Tuning a nanobody against a Bacillaceae thioredoxin

The target, a thiol-disulfide isomerase/thioredoxin from Bacillaceae, or possibly one domain of it: MELKKVTLEEAKEGIEQKRLYFLYLYGTNCSVCHALLPQVEDVLKDFPQITREKLNVHEIPEAAGAFSVFTIPVLLLYVNGKESIREARFVNIESFRSSLNRIVTLLD

The starting binder, a nanobody: QLQLVESGGGLVQAGGSMRLSCAASGTFDILGTGWHRQAPGKQRELVAKINERGTSYDDSVKGRFTISRDNTKNTVYLQMNSLKVEDTAVYYCAALVFEGGVKDYWGQGTQVTVSS

The predicted pose of the binder on its target:
Amino acid sequence: MELKKVTLEEAKEGIEQKRLYFLYLYGTNCSVCHALLPQVEDVLKDFPQITREKLNVHEIPEAAGAFSVFTIPVLLLYVNGKESIREARFVNIESFRSSLNRIVTLLD
Amino acid sequence: QLQLVESGGGLVQAGGSMRLSCAASGTFDILGTGWHRQAPGKQRELVAKINERGTSYDDSVKGRFTISRDNTKNTVYLQMNSLKVEDTAVYYCAALVFEGGVKDYWGQGTQVTVSS
Repeated sequence: MELKKVTLEEAKEGIEQKRLYFLYLYGTNCSVCHALLPQVEDVLKDFPQITREKLNVHEIPEAAGAFSVFTIPVLLLYVNGKESIREARFVNIESFRSSLNRIVTLLD
Repeated sequence: QLQLVESGGGLVQAGGSMRLSCAASGTFDILGTGWHRQAPGKQRELVAKINERGTSYDDSVKGRFTISRDNTKNTVYLQMNSLKVEDTAVYYCAALVFEGGVKDYWGQGTQVTVSS
């Protein structure tokens, strides 16, 4: 299931309103971002309770400050509005899956 | 660093009852707590959990097990009634904690043995 592309305001609403909210922070012409995204999408298929969206920080530069982005891609999970997972740049996809599973098991 | 200490396990006859305790040390933002069990030759499974939304139980223990929390003692309990031989396992307490991100902590486990 593809991630919906959102604005900064939409991402802030998702963080505030959703119990489990995932945000993929990427950029235009980011080959690592393009290679990683399908793997992130595959992991998230097993977690339908997690709202998943993506935001292009090259198109929305103020998002880099809002989410403390120093490199891309960045994977963020928010639980009840609190940043609970942050993985950046050299993401281990199986470690990410394990973190999601631990959170969903006790909180969903 | 969070430390979880389980207690209350032991030997009990089928049909009996037992109460497990999971005491947490320190000051923590605990997001959720659960009891897991691992029977010989089986994978660890969640049997009960408690979080801000309430409690939840595996179907195999519904109506027999009750999870509860005493915030004054920082302790989570598992009351196990109508115990069956298939409930025999090592029981582990686990907690998710907000500590600059989400981390999980586990106790060392307590053996529960249900004899026929």

Residues are numbered sequentially along each chain, not by an antibody scheme. The site on the target comprises a helix (R102, I103, T105, L106, L107), strand residues (V79, K82, E83, S84) and loop residues (R19, N80, D108). All structures and outcomes here are computed predictions, and none has been checked at the bench.

Each trial makes one swap in the template, the best design so far, which at first is the starting nanobody.

Trial 1. Problem: Binder D29, in CDR1, forms a salt bridge with target K82. If you try D29->T, what do you anticipate for binding? Solution: A predicted decline. The variant cannot be placed reliably on the target. Threonine has no charge, so losing the attraction to K82 is a plausible cause.

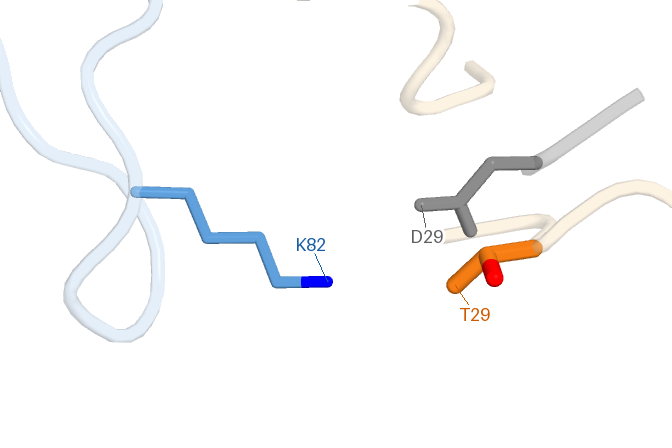
D29->T beside target K82, with the old side chain gray, the new one orange and the target's residues blue. Here and below, any dashes link polar atoms that lie close in one sampled model; the discussion ignores those that don't recur across predictions.

Trial 2. Problem: Binder L96, in CDR3, rests against target R102, I103, L106 and L107. How do you rate L96->T? Solution: Most likely harmful, by prediction. No dependable binding arrangement emerges. A shorter, more polar side chain probably covers this largely hydrophobic helix face poorly.

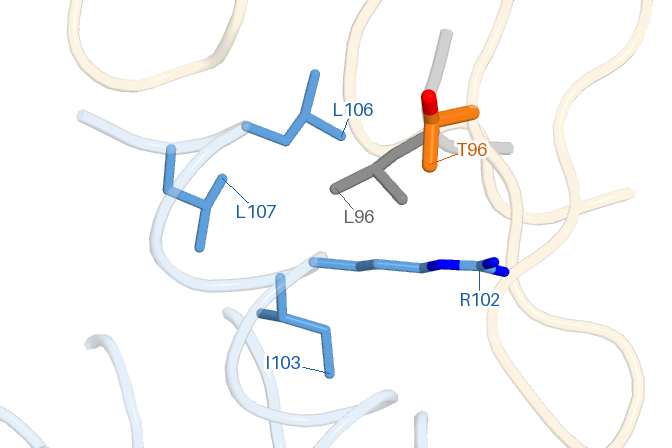
L96->T with target R102, I103, L106 and L107.

Trial 3. Problem: Binder R53, in CDR2, lies against target R19, bringing like charges close. True or false: the R53->N variant binds less tightly than the template. Solution: True, it is predicted to bind less tightly, and its placement is uncertain. The long arginine side chain may contribute more through contact than it costs in repulsion.

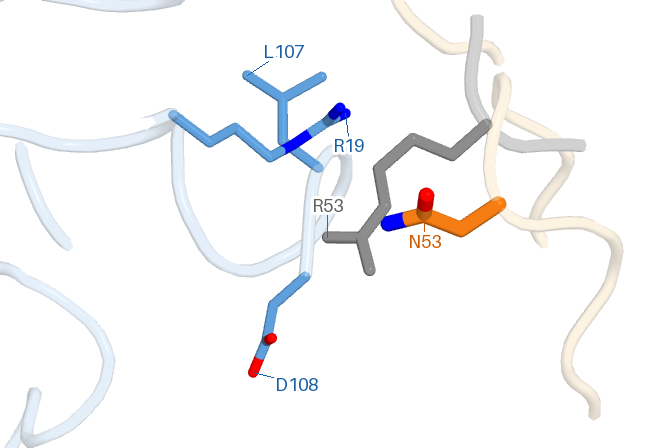
R53->N with target R19, L107 and D108.

Trial 4. Problem: Binder G101, in CDR3, grazes target E83 and S84. What's the binding verdict on G101->Y? Solution: Indifferent, with no real change predicted, so glycine stays. Tyrosine only brushes E83, and its ring apparently finds little to grip.

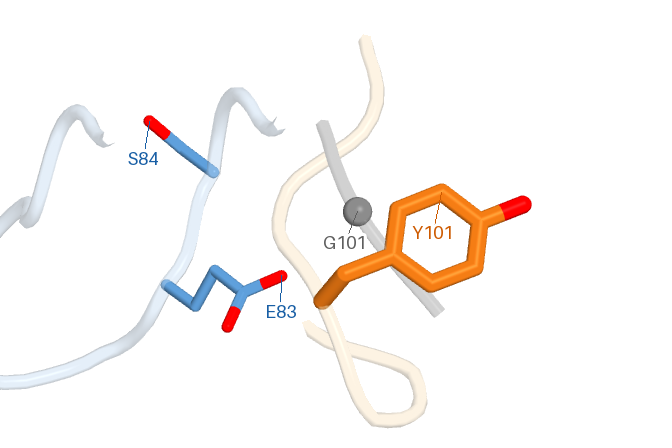
G101->Y with target E83 and S84.

Trial 5. Problem: Binder G34, in CDR1, has only faint contact with target L106. What do you expect from G34->Y? Solution: A decline in modelled binding. There is no trustworthy complex to inspect, but a bulky ring may simply not fit where glycine sits.

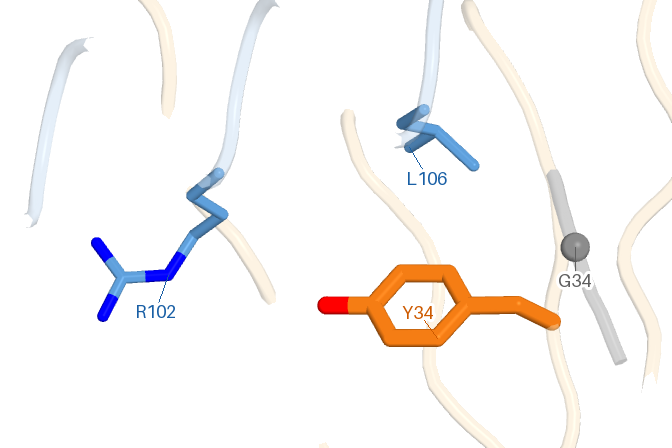
G34->Y with target R102 and L106.

Trial 6. Problem: Binder G32, in CDR1, just reaches target L106 and L107. How does G32->V rate as a modification? Solution: Probably harmful, with weaker binding predicted and no convincing fit to the target. Valine suits leucines chemically, so its branched shape may be the trouble, crowding the interface or straining the loop.

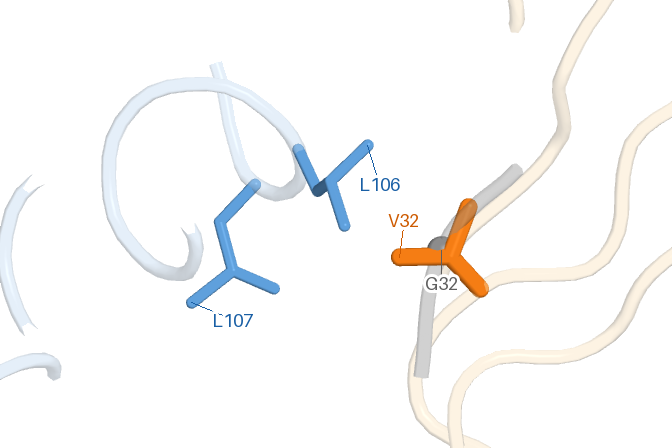
G32->V with target L106 and L107.

Trial 7. Problem: Binder R53 still leans on the like-charged target R19. True or false: R53->S loosens binding relative to the template. Solution: True, according to the prediction, which leaves the binder's position unresolved. Serine, like asparagine, is short and neutral, again suggesting that relief from repulsion does not repay the loss of arginine's reach.

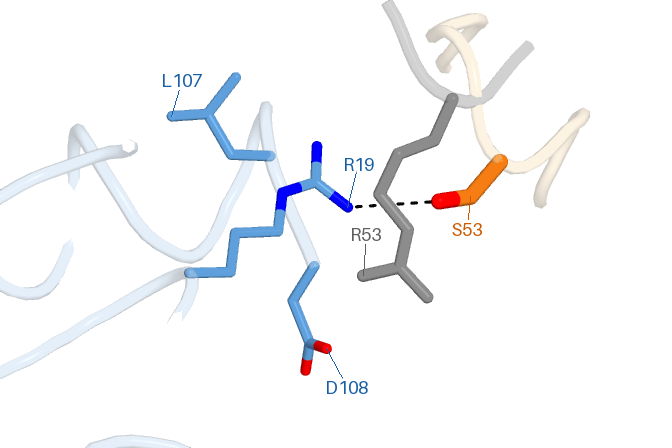
R53->S with target R19, L107 and D108.

Trial 8. Problem: Binder D29 pairs its negative charge with target K82. What's the verdict on D29->G? Solution: Unfavorable, with weaker binding expected and no clear bound arrangement. Glycine and threonine both remove the charge, which suggests that this template relies on the salt bridge. Glycine may also loosen the loop.

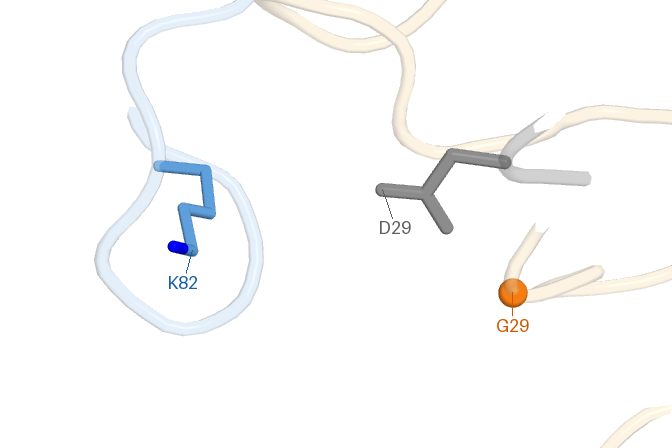
D29->G with target K82.

Trial 9. Problem: Binder K49, in CDR2, hydrogen-bonds to the backbone of target T105 and D108 and lies along L106. What do you anticipate from K49->N? Solution: A computed decline, with the complex too uncertain to read contacts from. Lysine's long, positively charged side chain suits the exposed carbonyls at a helix's end, and asparagine probably cannot reach them.

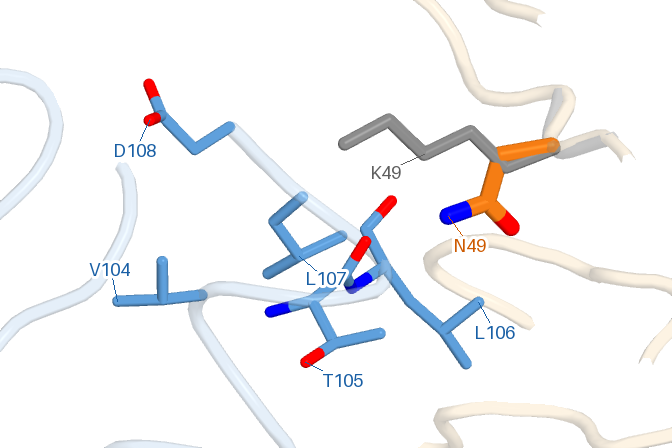
K49->N, with the variant laid onto the earlier design's pose, beside target V104, T105, L106, L107 and D108.

Trial 10. Problem: Binder D104, in CDR3, sits against target R102 and forms a salt bridge with it. How do you rate D104->E? Solution: Most likely beneficial, with stronger binding predicted, so E104 enters the template. Glutamate still rests on R102, although the salt bridge is absent from this model. The contacts do not explain the gain.

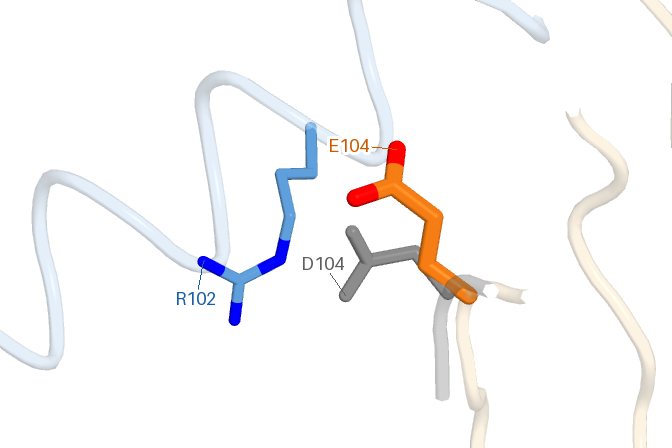
D104->E with target R102.

Trial 11. Problem: Binder G101 makes glancing contact with target E83 and S84. True or false: the G101->R variant binds less tightly than the new template. Solution: True, its modelled binding is weaker. Arginine only skims E83, forming no salt bridge, and binder V102 loses its backbone-to-backbone hydrogen bond with target S84. Since the earlier template tolerates tyrosine here, bulk alone is an unlikely cause. Arginine may instead shift the neighboring backbone.

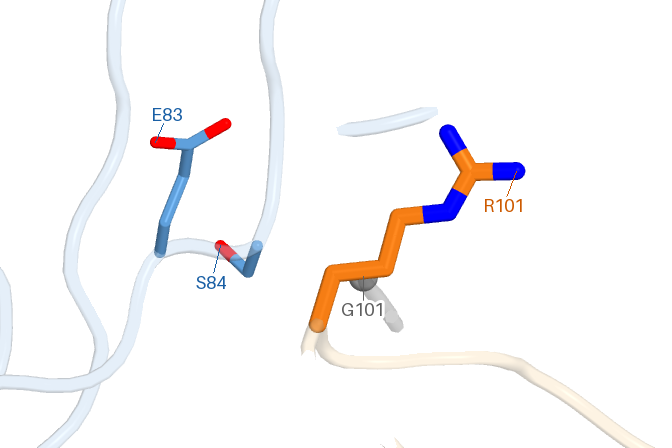
G101->R with target E83 and S84.

Trial 12. Problem: Binder F98, in CDR3, presses against target K82. What's the binding verdict on F98->V? Solution: Favorable, with tighter binding predicted, and V98 joins E104 in the template. Valine keeps the K82 contact. Binder V102 now touches target V79 and gains a backbone-to-backbone hydrogen bond with E83 and a hydrogen bond from its own backbone to S84. Meanwhile, binder D29 loses its salt bridge to target K82, binder N51 its packing against L107, and binder E52 its hydrogen bond to N80. The smaller side chain may let CDR3 settle along the strand, outweighing those losses.

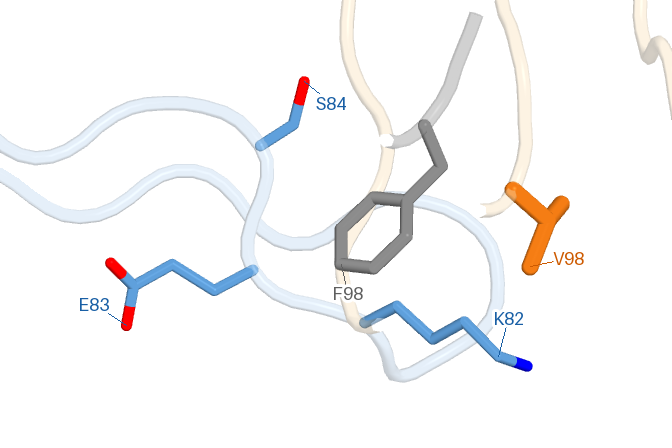
F98->V with target K82, E83 and S84.

Trial 13. Problem: Binder A94, at the base of CDR3, scarcely meets target L106. If you try A94->V, what outcome do you expect? Solution: A large decline in predicted binding. Valine does make fuller contact with L106, but binder L31 loses its contact with target L107, and binder V102 its backbone hydrogen bond to target S84. The added bulk may act as a wedge that disturbs the fit elsewhere.

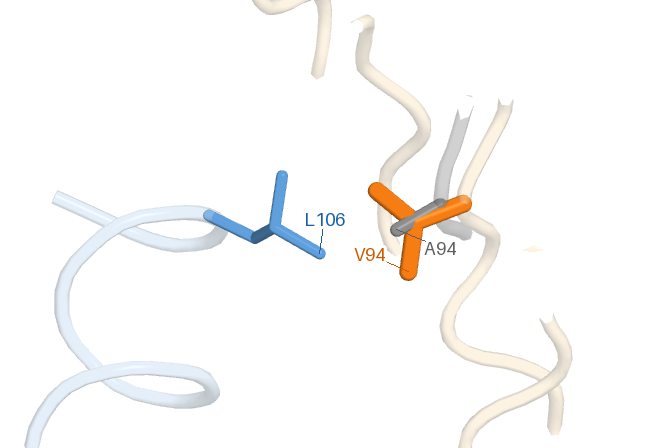
A94->V with target L106.

Trial 14. Problem: Binder G100, in CDR3, lightly brushes target K82. How do you rate G100->L? Solution: Most likely neutral, with computed binding about the same, so glycine stays. Leucine hardly engages K82 either, and binder V102 no longer rests against target S84. This position seems too peripheral for a hydrophobic side chain to help.

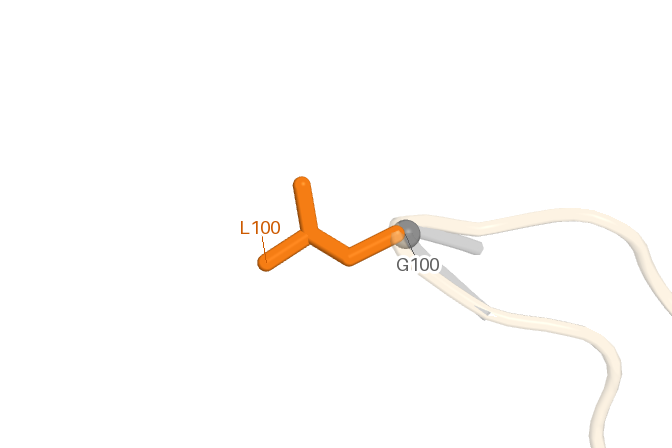
G100->L, with no target residue close enough to be drawn.

Trial 15. Problem: In the current template, binder E104 both lies against target R102 and forms a salt bridge with it. True or false: the reverse swap, E104->D, weakens binding. Solution: False; predicted binding is roughly equal, and E104 stays. Aspartate keeps both interactions, while binder K49 gains contact with target D108 and binder V102 with target K82. Glutamate's advantage in trial 10 may depend on its surroundings, since either acid serves with V98 present.

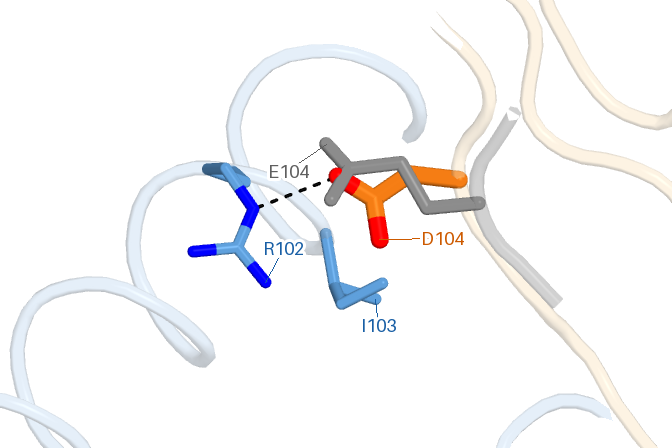
E104->D with target R102 and I103.

Trial 16. Problem: Binder G32 now only grazes target L106. What's the verdict on G32->A? Solution: Favorable, with stronger binding predicted, so A32 is kept. Alanine nestles against L106, and binder R53 regains contact with target R19. A methyl group seems to fill a space too small for valine, though trial 6 uses an earlier template.

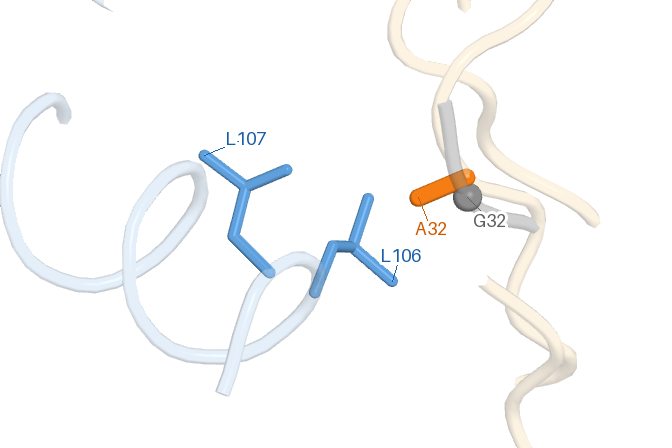
G32->A with target L106 and L107.

The best design overall carries G32->A, F98->V and D104->E. It is predicted to bind far better than the starting nanobody, and its interface is modelled with confidence.

The final sequence: QLQLVESGGGLVQAGGSMRLSCAASGTFDILATGWHRQAPGKQRELVAKINERGTSYDDSVKGRFTISRDNTKNTVYLQMNSLKVEDTAVYYCAALVVEGGVKEYWGQGTQVTVSS

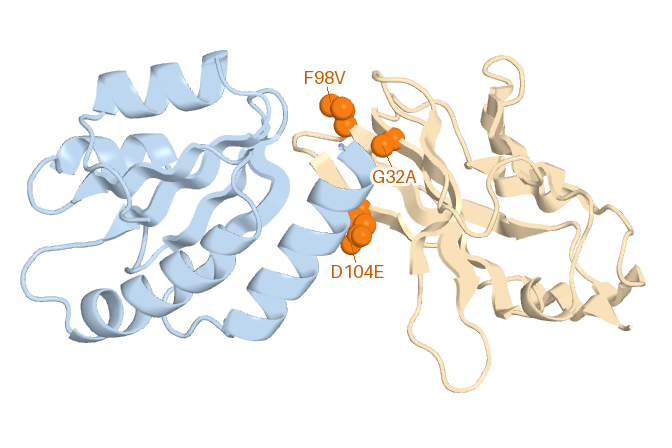
The whole final complex, with the target pale blue, the binder pale orange and the side chains that differ from the start as orange spheres.

What does this target want from a binder? At its helix, the predictions favor hydrophobic side chains of closely matched size: leucine at binder position 96 against target I103, L106 and L107, and alanine at position 32 against L106. Around that patch, they favor lysine at binder position 49 to reach the target backbone, and either acid at position 104 to pair with target R102. Near target R19, arginine at binder position 53 fares better than short polar replacements despite the like charge. Binder N51 hydrogen-bonds to the backbone of target L106 and L107, and binder E52 forms a salt bridge with R19, though no trial probes either.

Along the strand, the predictions favor valine over phenylalanine at binder position 98, with binder V102 touching target V79 and bonding through its backbone to E83 and S84. Aspartate is preferred at binder position 29 in the starting design, although the final interface does without its salt bridge.

The predictions argue against crowding target L106 with valine at binder position 32, tyrosine at 34 or, above all, valine at 94. They also disfavor short polar residues at binder positions 49, 53 and 96 and arginine at 101, and they show no benefit from leucine at 100 or tyrosine at 101.